# Refining a helical minibinder against a bacteriocin immunity protein

The target is a bacteriocin immunity protein from Lactobacillus acetotolerans, or possibly one domain of it. Its binding site is a helical surface bordered by loops, mixing charged and hydrophobic side chains.

Target sequence: MKKNTDKQLLNDINLALKDNINDKERAVLTDAKQRLEKKKYALRIRRDIELELRPMAVSGKLTKSVGKIYLKIINGEYNDGGIFSGMLNAPGNDMW

Starting binder: QKKADSEDIKLIIKAIIRVLRRAYRVIRENKRRNNKRIIREIIIEIIVLIVMLIRIIKDELKQ

Folding the sequences together gives this model.
């Protein structure tokens, strides 16, 4: 039932965990890895990664490999169906 | 010459286009002036993209 895009995200996370990343990045990615391996809802997992990493993204402290994951998330590259990802970017939706 | 940052540049350009498209939608659909949460998200995304662009420029200046 897991989409190829979910496998791509998991692969990118595994590669980033091999890099010298800080404790916050490691904690966020480790949690996401475990949730993806348990086949939890990937849309929520990607949203959680974005929200947890956002402070570091704003301050420019993301490691290059982690920053690429963040950028691919906001570009919708892990969404099955490409640019169709209306739920994530729909006007009027709360990110709550 | 080096193409090491080409993929990163492509990602940033794609993100800029996506943010601009979203901003256009918000302007077109923001008739009630109660979408401040959406505007905040757009601003944050613009800041992130600027920070990422600055990092690429710094890498170029580093030689």
């Amino acid at each position: 039932m897991k989409k190829n895009t979910d496998k791509q995200l998991l692969n990118d996370i595994n590669l980033a965990l091999k890099d010298n990343i800080n404790d916050k990045e490691r904690a966020v990615l480790t949690d996401a890895k475990q949730r993806l391996e348990k086949k939890k809802y990937a849309l929520r997992i990607r949203r959680d990664i974005e929200l947890e990493l956002r402070p570091m993204a704003v301050s420019g402290k993301l490691t290059k490999s982690v920053g690429k994951i963040y950028l691919k998330i906001i570009n919708g590259e892990y969404n099955d169906g490409g640019i169709f990802s209306g739920m994530l970017n729909a006007p009027g939706n709360d990110m709550w | 010459q080096k193409k090491a940052d080409s993929e990163d540049i492509k990602l940033i350009i794609k993100a800029i286009i996506r943010v601009l498209r979203r901003a256009y939608r918000v302007i077109r659909e923001n008739k009630r002036r109660n979408n401040k949460r959406i505007i905040r998200e757009i601003i944050i995304e613009i800041i992130v993209l600027i920070v990422m662009l600055i990092r690429i420029i710094k890498d170029e200046l580093k030689q």

The 63-residue binder meets this site with two helices. Each mutant is built on, and compared with, the best binder so far, called the template. Every structure and outcome here is computed, and nothing has been measured.

## 1. Leu49Phe

Once Leu49Phe is introduced, the design becomes a weaker binder in the prediction. Leu49, on helix 2, only grazes target Leu71. With phenylalanine, the complex cannot be modelled reliably, perhaps because the ring lacks room.

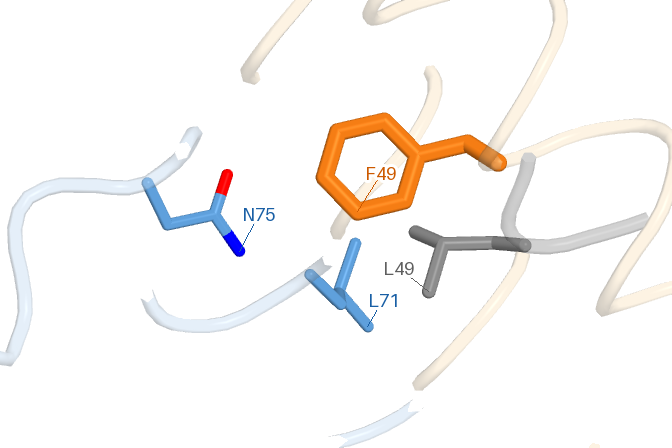
Leu49Phe near target Leu71 and Asn75, with the old side chain gray, the new one orange and target residues blue. The close-ups each come from a single predicted structure, whose polar contacts are dashed; the discussion ignores those that don't recur across predictions.

## 2. Lys14Arg and Ile44Leu

With Lys14Arg and Ile44Leu, predicted binding weakens. In the template, Lys14 on helix 1 forms a salt bridge with target Glu77, and Ile44 on helix 2 rests against target Arg54. Both swaps are conservative, yet no dependable pose emerges, and neither can be singled out.

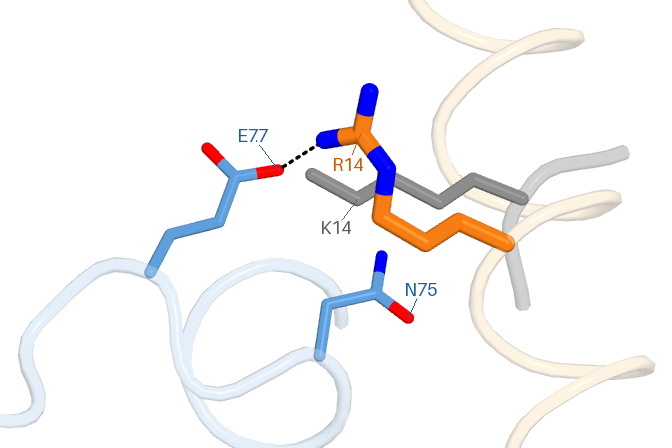
Lys14Arg with target Asn75 and Glu77.

## 3. Leu49Trp

In silico, Leu49Trp should lower affinity for the target. Replacing the leucine that brushes target Leu71 again leaves the binder's placement uncertain. Both aromatics fare poorly, suggesting that this position tolerates bulk badly.

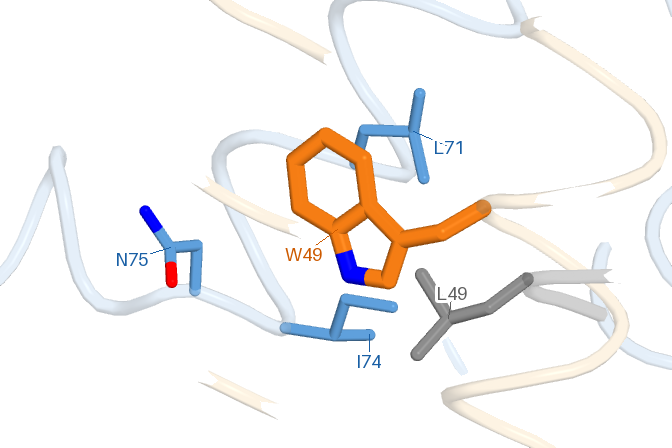
Leu49Trp with target Leu71, Ile74 and Asn75.

## 4. Glu45Thr

The Glu45Thr form of the binder is predicted to grip the target more tightly. Glu45, on helix 2, sits near target Glu50, another negative charge. Neutral threonine packs against target Ile74 instead. Relieving the repulsion probably outweighs the loss of backbone hydrogen bonds linking binder Leu11 and Ala15 to target Asn75. This mutant becomes the template.

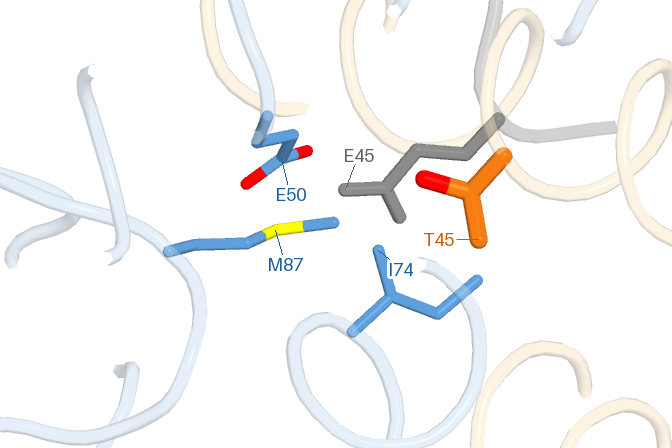
Glu45Thr with target Glu50, Ile74 and Met87.

## 5. Arg33Asn and Leu49Phe

Once Arg33Asn and Leu49Phe are introduced, the design is expected to be a much weaker binder. Arg33 lies in a loop without lasting target contact, while Leu49 skims target Leu71. No trustworthy pose results. Leu49Phe was unfavorable alone on the earlier template, but Arg33Asn may also contribute.

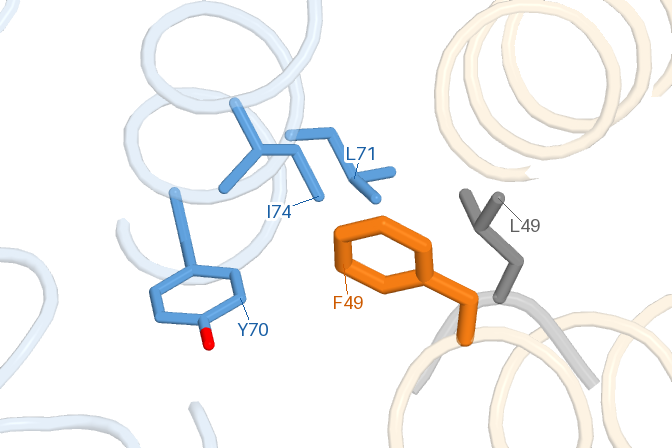
Leu49Phe with target Tyr70, Leu71 and Ile74.

## 6. Val19Pro

With Val19Pro, modelled binding weakens sharply. Val19 makes only glancing contact with target Trp96, but it lies within helix 1. Proline cannot donate a helical backbone hydrogen bond, so a distorted helix may explain why the binder finds no clear placement.

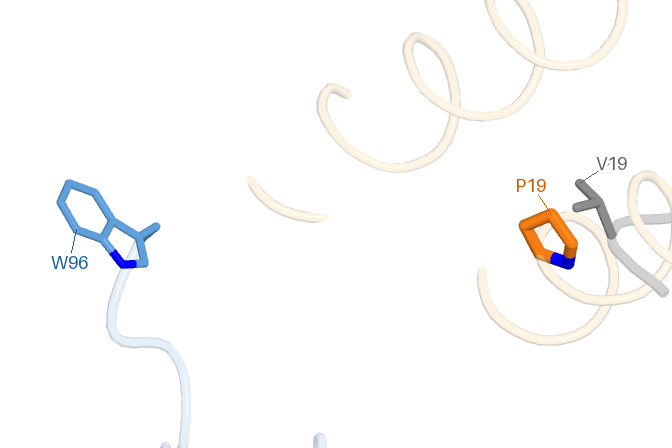
Val19Pro with target Trp96.

## 7. Ile44Met

In silico, Ile44Met should not appreciably alter affinity. Methionine lies against target Arg54 as isoleucine does. Binder Leu11 regains its backbone hydrogen bond to target Asn75, and binder Ile47 meets target Val58, without net benefit. The template keeps isoleucine.

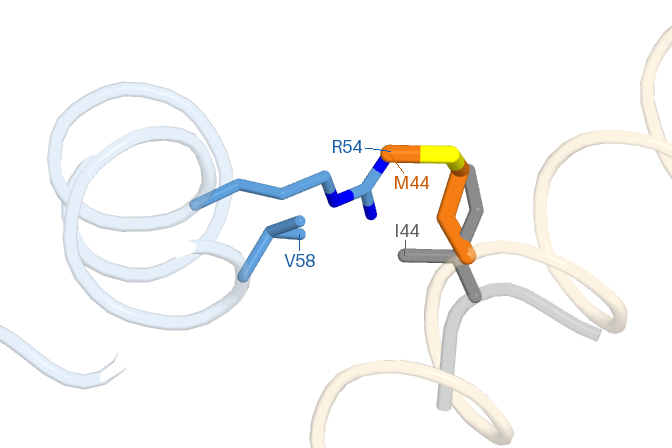
Ile44Met with target Arg54 and Val58.

## 8. Glu41Asp and Val48Ala

The Glu41Asp, Val48Ala form is predicted to grip the target far more tightly. On helix 2, Glu41 forms salt bridges with target Arg47 and Arg54 but lies close to target Glu50. The shorter aspartate keeps both bridges, escapes the like charge and adds a backbone hydrogen bond with Arg54. Alanine retains valine's contacts with target Ala57, Val58 and Tyr70.

Binder Thr45 leaves target Ile74, but binder Arg18 now bonds to that residue's backbone, and Leu11 and Ala15 recover their bonds to target Asn75. Smaller side chains may let both helices settle closer, though the credit cannot be divided. Both mutations enter the template.

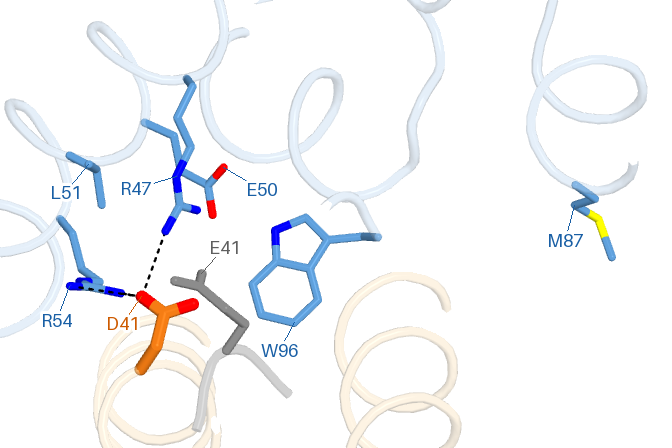
Glu41Asp with target Arg47, Glu50 and Arg54 among its neighbors.

## 9. Ile38Asn

Once Ile38Asn is introduced, the design becomes a weaker binder in the model. Neither side chain at this helix 2 position touches the target consistently, so the contacts offer no explanation. Asparagine's lower helix propensity is one possibility.

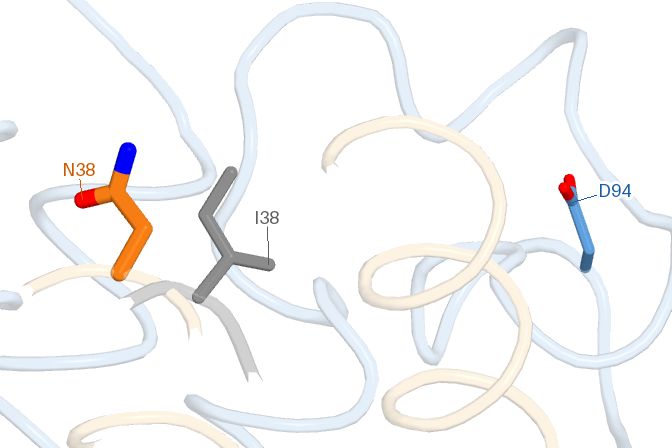
Ile38Asn with target Asp94.

## 10. Arg18Gln

With Arg18Gln, computed binding weakens. From helix 1, Arg18 hydrogen-bonds to the backbones of target Ile74 and Trp96 and leans on Asn75. Glutamine keeps only the Asn75 contact, presumably lacking the reach and donor groups to span both backbones. A new contact between binder Arg22 and target Asn89 does not compensate.

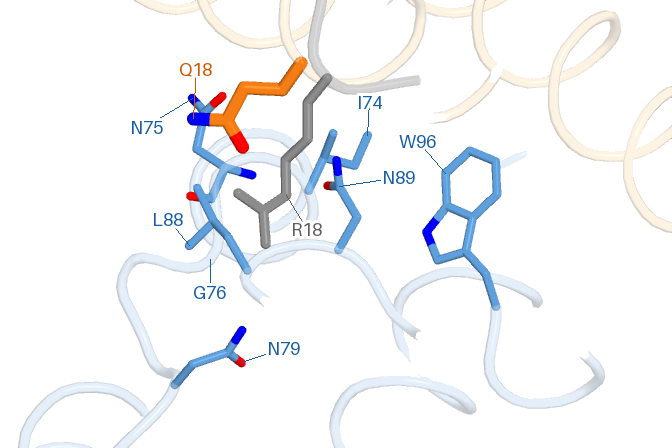
Arg18Gln amid target residues including Ile74, Asn75 and Trp96.

## 11. Arg18Tyr

In silico, Arg18Tyr should greatly lower affinity. Tyrosine packs against target Ile74 and Met87, and binder Lys14 gains a salt bridge with target Glu77, but both of arginine's backbone bonds disappear. Taken with the glutamine result, this suggests that those bonds matter more here than packing.

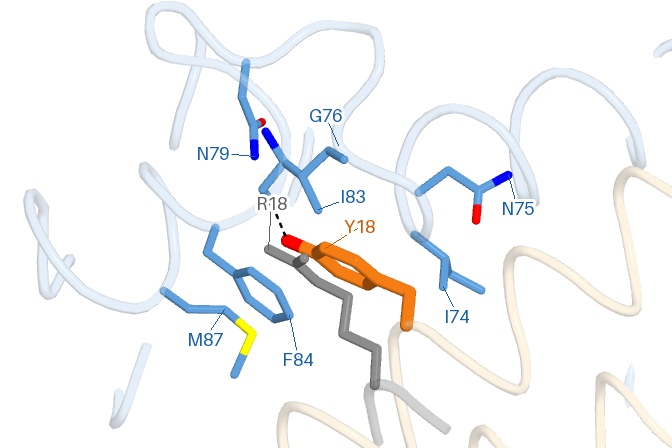
Arg18Tyr amid target residues including Ile74, Asn75 and Met87.

## 12. Leu11Gly and Arg22Gln

The Leu11Gly, Arg22Gln form is expected to grip the target less tightly. On helix 1, glycine keeps the backbone bond to target Asn75 but gives up leucine's contact with Leu71, while glutamine loses arginine's contact with target Trp96. Binder Met52 also parts from target Leu62 and Leu71. Either mutation could be responsible, and glycine may also loosen the helix.

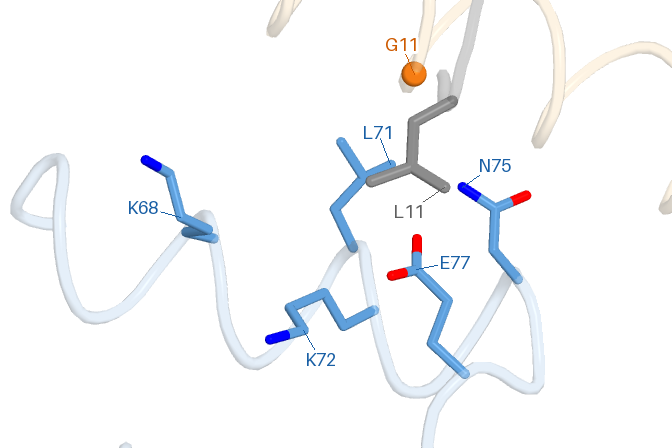
Leu11Gly with target Lys68, Leu71, Lys72, Asn75 and Glu77.

## 13. Ala48Ile

Once Ala48Ile is introduced, the design is predicted to be a far weaker binder. Isoleucine touches the same target residues as alanine: Ala57, Val58 and Tyr70. However, binder Asp41 and Thr45 lose their hydrogen bonds with target Arg54, Asp41 approaches target Glu50, and binder Arg18 releases the target Ile74 backbone.

Binder Asp8 gains a bridge to target Lys68 and Thr45 returns to target Ile74, but these fall short. The larger side chain probably wedges the surfaces apart.

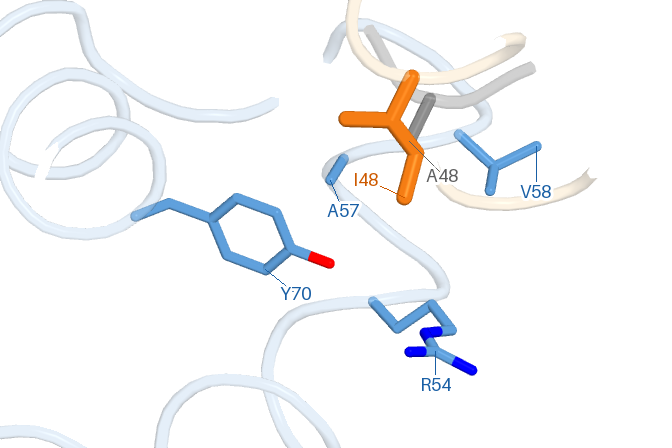
Ala48Ile with target Arg54, Ala57, Val58 and Tyr70.

## 14. Ile12Arg

With Ile12Arg, predicted binding weakens severely. Ile12, on helix 1, sits against target Leu71, whereas arginine ends up near the positive target Lys64. The binder shifts: Asp5 loses its bridge to Lys64, and Leu11 leaves target Leu71 and Asn75. Binder Ile16 now meets Leu71, and Val19 meets target Ile74 and Asn75. Lost hydrophobic packing and charge repulsion plausibly drive the move.

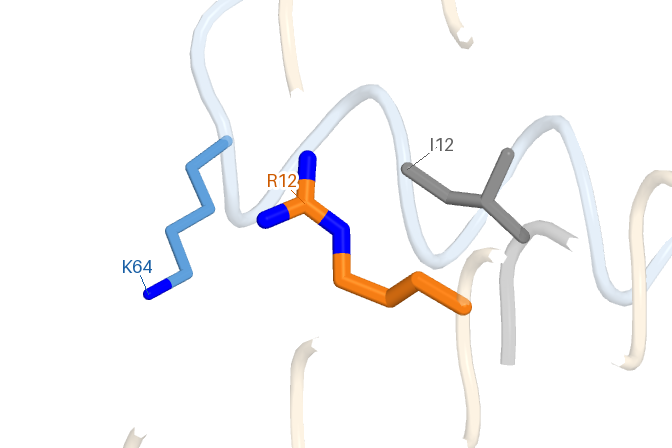
Ile12Arg with target Lys64, the old binder laid onto the new pose.

## 15. Ile44Leu

In silico, Ile44Leu should leave affinity about where it is. Leucine preserves the packing against target Arg54, although binder Met52 loses touch with target Ala57 and Leu62. This tolerance casts suspicion on Lys14Arg in mutant 2, though the template differed then. Isoleucine stays.

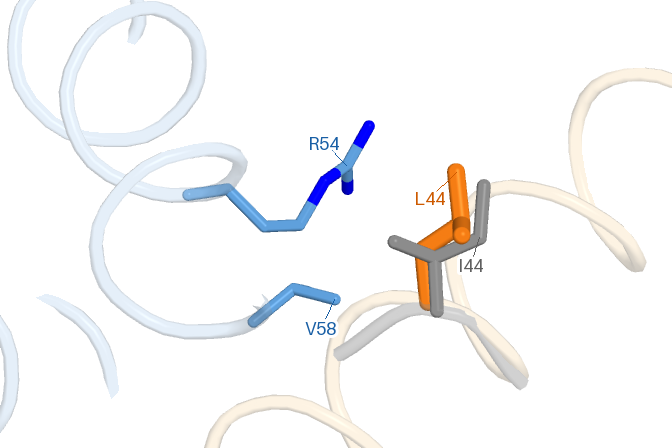
Ile44Leu with target Arg54 and Val58.

## 16. Val19Thr and Arg55Ile

The Val19Thr, Arg55Ile form grips the target less tightly in the model. Val19 packs against target Trp96 in this template, while the more polar threonine merely grazes target Ile74. On helix 2, Arg55 hydrogen-bonds to the loop backbone at target Gly60 and Leu62. Isoleucine still touches Gly60, but its side chain cannot donate such bonds. Either loss could account for the result.

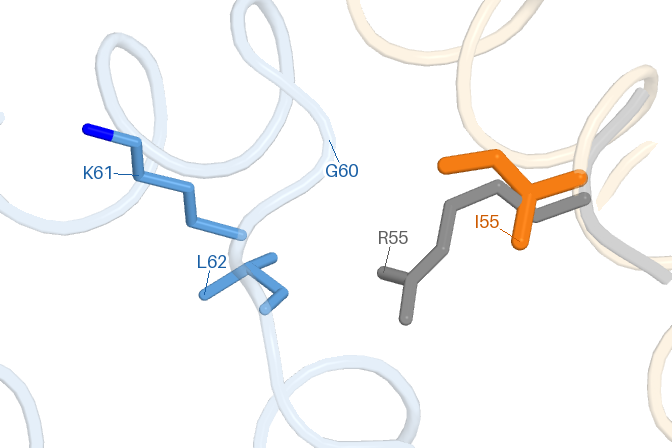
Arg55Ile with target Gly60, Lys61 and Leu62.

## 17. Asp8Ile

Once Asp8Ile is introduced, the design is predicted to become a much tighter binder. Asp8, early in helix 1, forms a salt bridge with target Lys64, and isoleucine packs against that lysine instead. Binder Glu7 gains a bridge to target Lys68, and binder Leu11 extends its packing to target Lys68 and Lys72.

Exposed salt bridges often contribute little, so covering the lysines' hydrocarbon stems may be worth more. Isoleucine may also steady the helix. Asp8Ile joins the template.

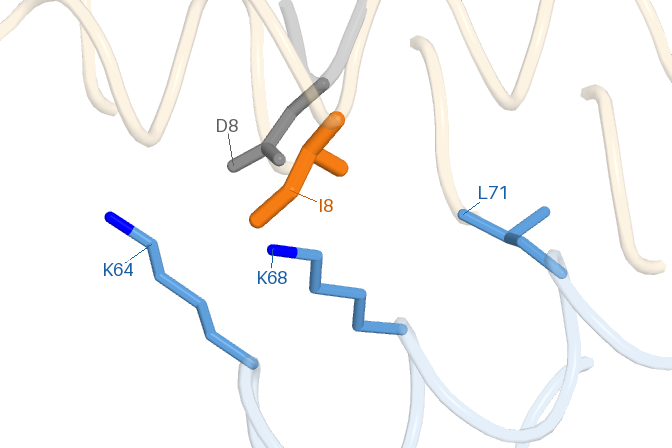
Asp8Ile with target Lys64, Lys68 and Leu71.

## 18. Asp41Trp and Met52Asn

With Asp41Trp and Met52Asn, computed binding weakens greatly. Tryptophan packs against and hydrogen-bonds to target Glu50, but forfeits aspartate's bridges to target Arg47 and Arg54. On helix 2, Met52 spans target Ala57, Leu62, Gly67, Tyr70 and Leu71, whereas asparagine hardly reaches Ala57. Binder Arg18 and Val19 also stop packing against target Trp96. Both substitutions probably cost something, though neither is tested alone.

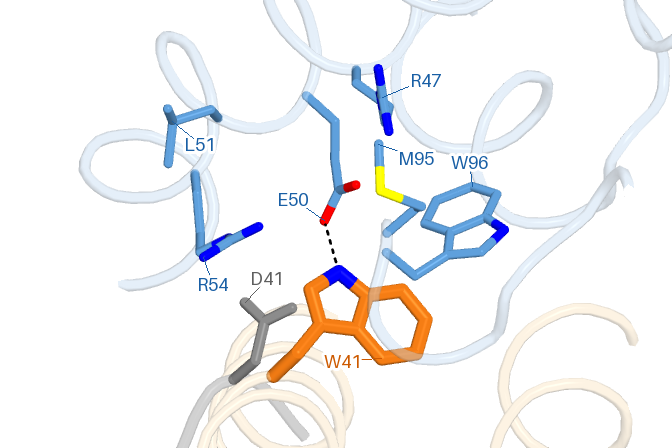
Asp41Trp amid target residues including Arg47, Glu50 and Arg54.

## The resulting binder

The best design is mutant 17, carrying Asp8Ile, Glu41Asp, Glu45Thr and Val48Ala. It is predicted to bind far better than the starting binder, with a confidently modelled interface.

Final sequence: QKKADSEIIKLIIKAIIRVLRRAYRVIRENKRRNNKRIIRDIIITIIALIVMLIRIIKDELKQ

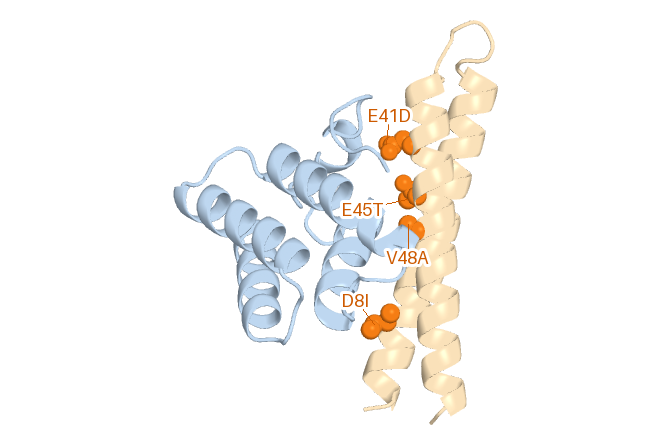
The final complex, with the target pale blue, the binder pale orange and side chains that differ from the start as orange spheres.

## What the target wants

On helix 1, the predictions favor hydrophobic side chains at 8, 11 and 12, against target Lys64, Lys68 and Leu71, flanked by binder Asp5 and Glu7 pairing with the lysines. Arginine is preferred at 18, where it can bond to the target backbone. Binder Val19 and Arg22 cover target Trp96.

On helix 2, they favor a short acid at 41 for target Arg47 and Arg54, neutral threonine at 45 and a small residue at 48. Position 44 accepts isoleucine, leucine or methionine. Met52 in its hydrophobic patch and Arg55 at the target loop look worth keeping, although each was changed only alongside another residue.

The predictions disfavor acids close to target Glu50, positive charge at 12, bulk at 48, aromatics at 49, asparagine at 38 and proline within helix 1.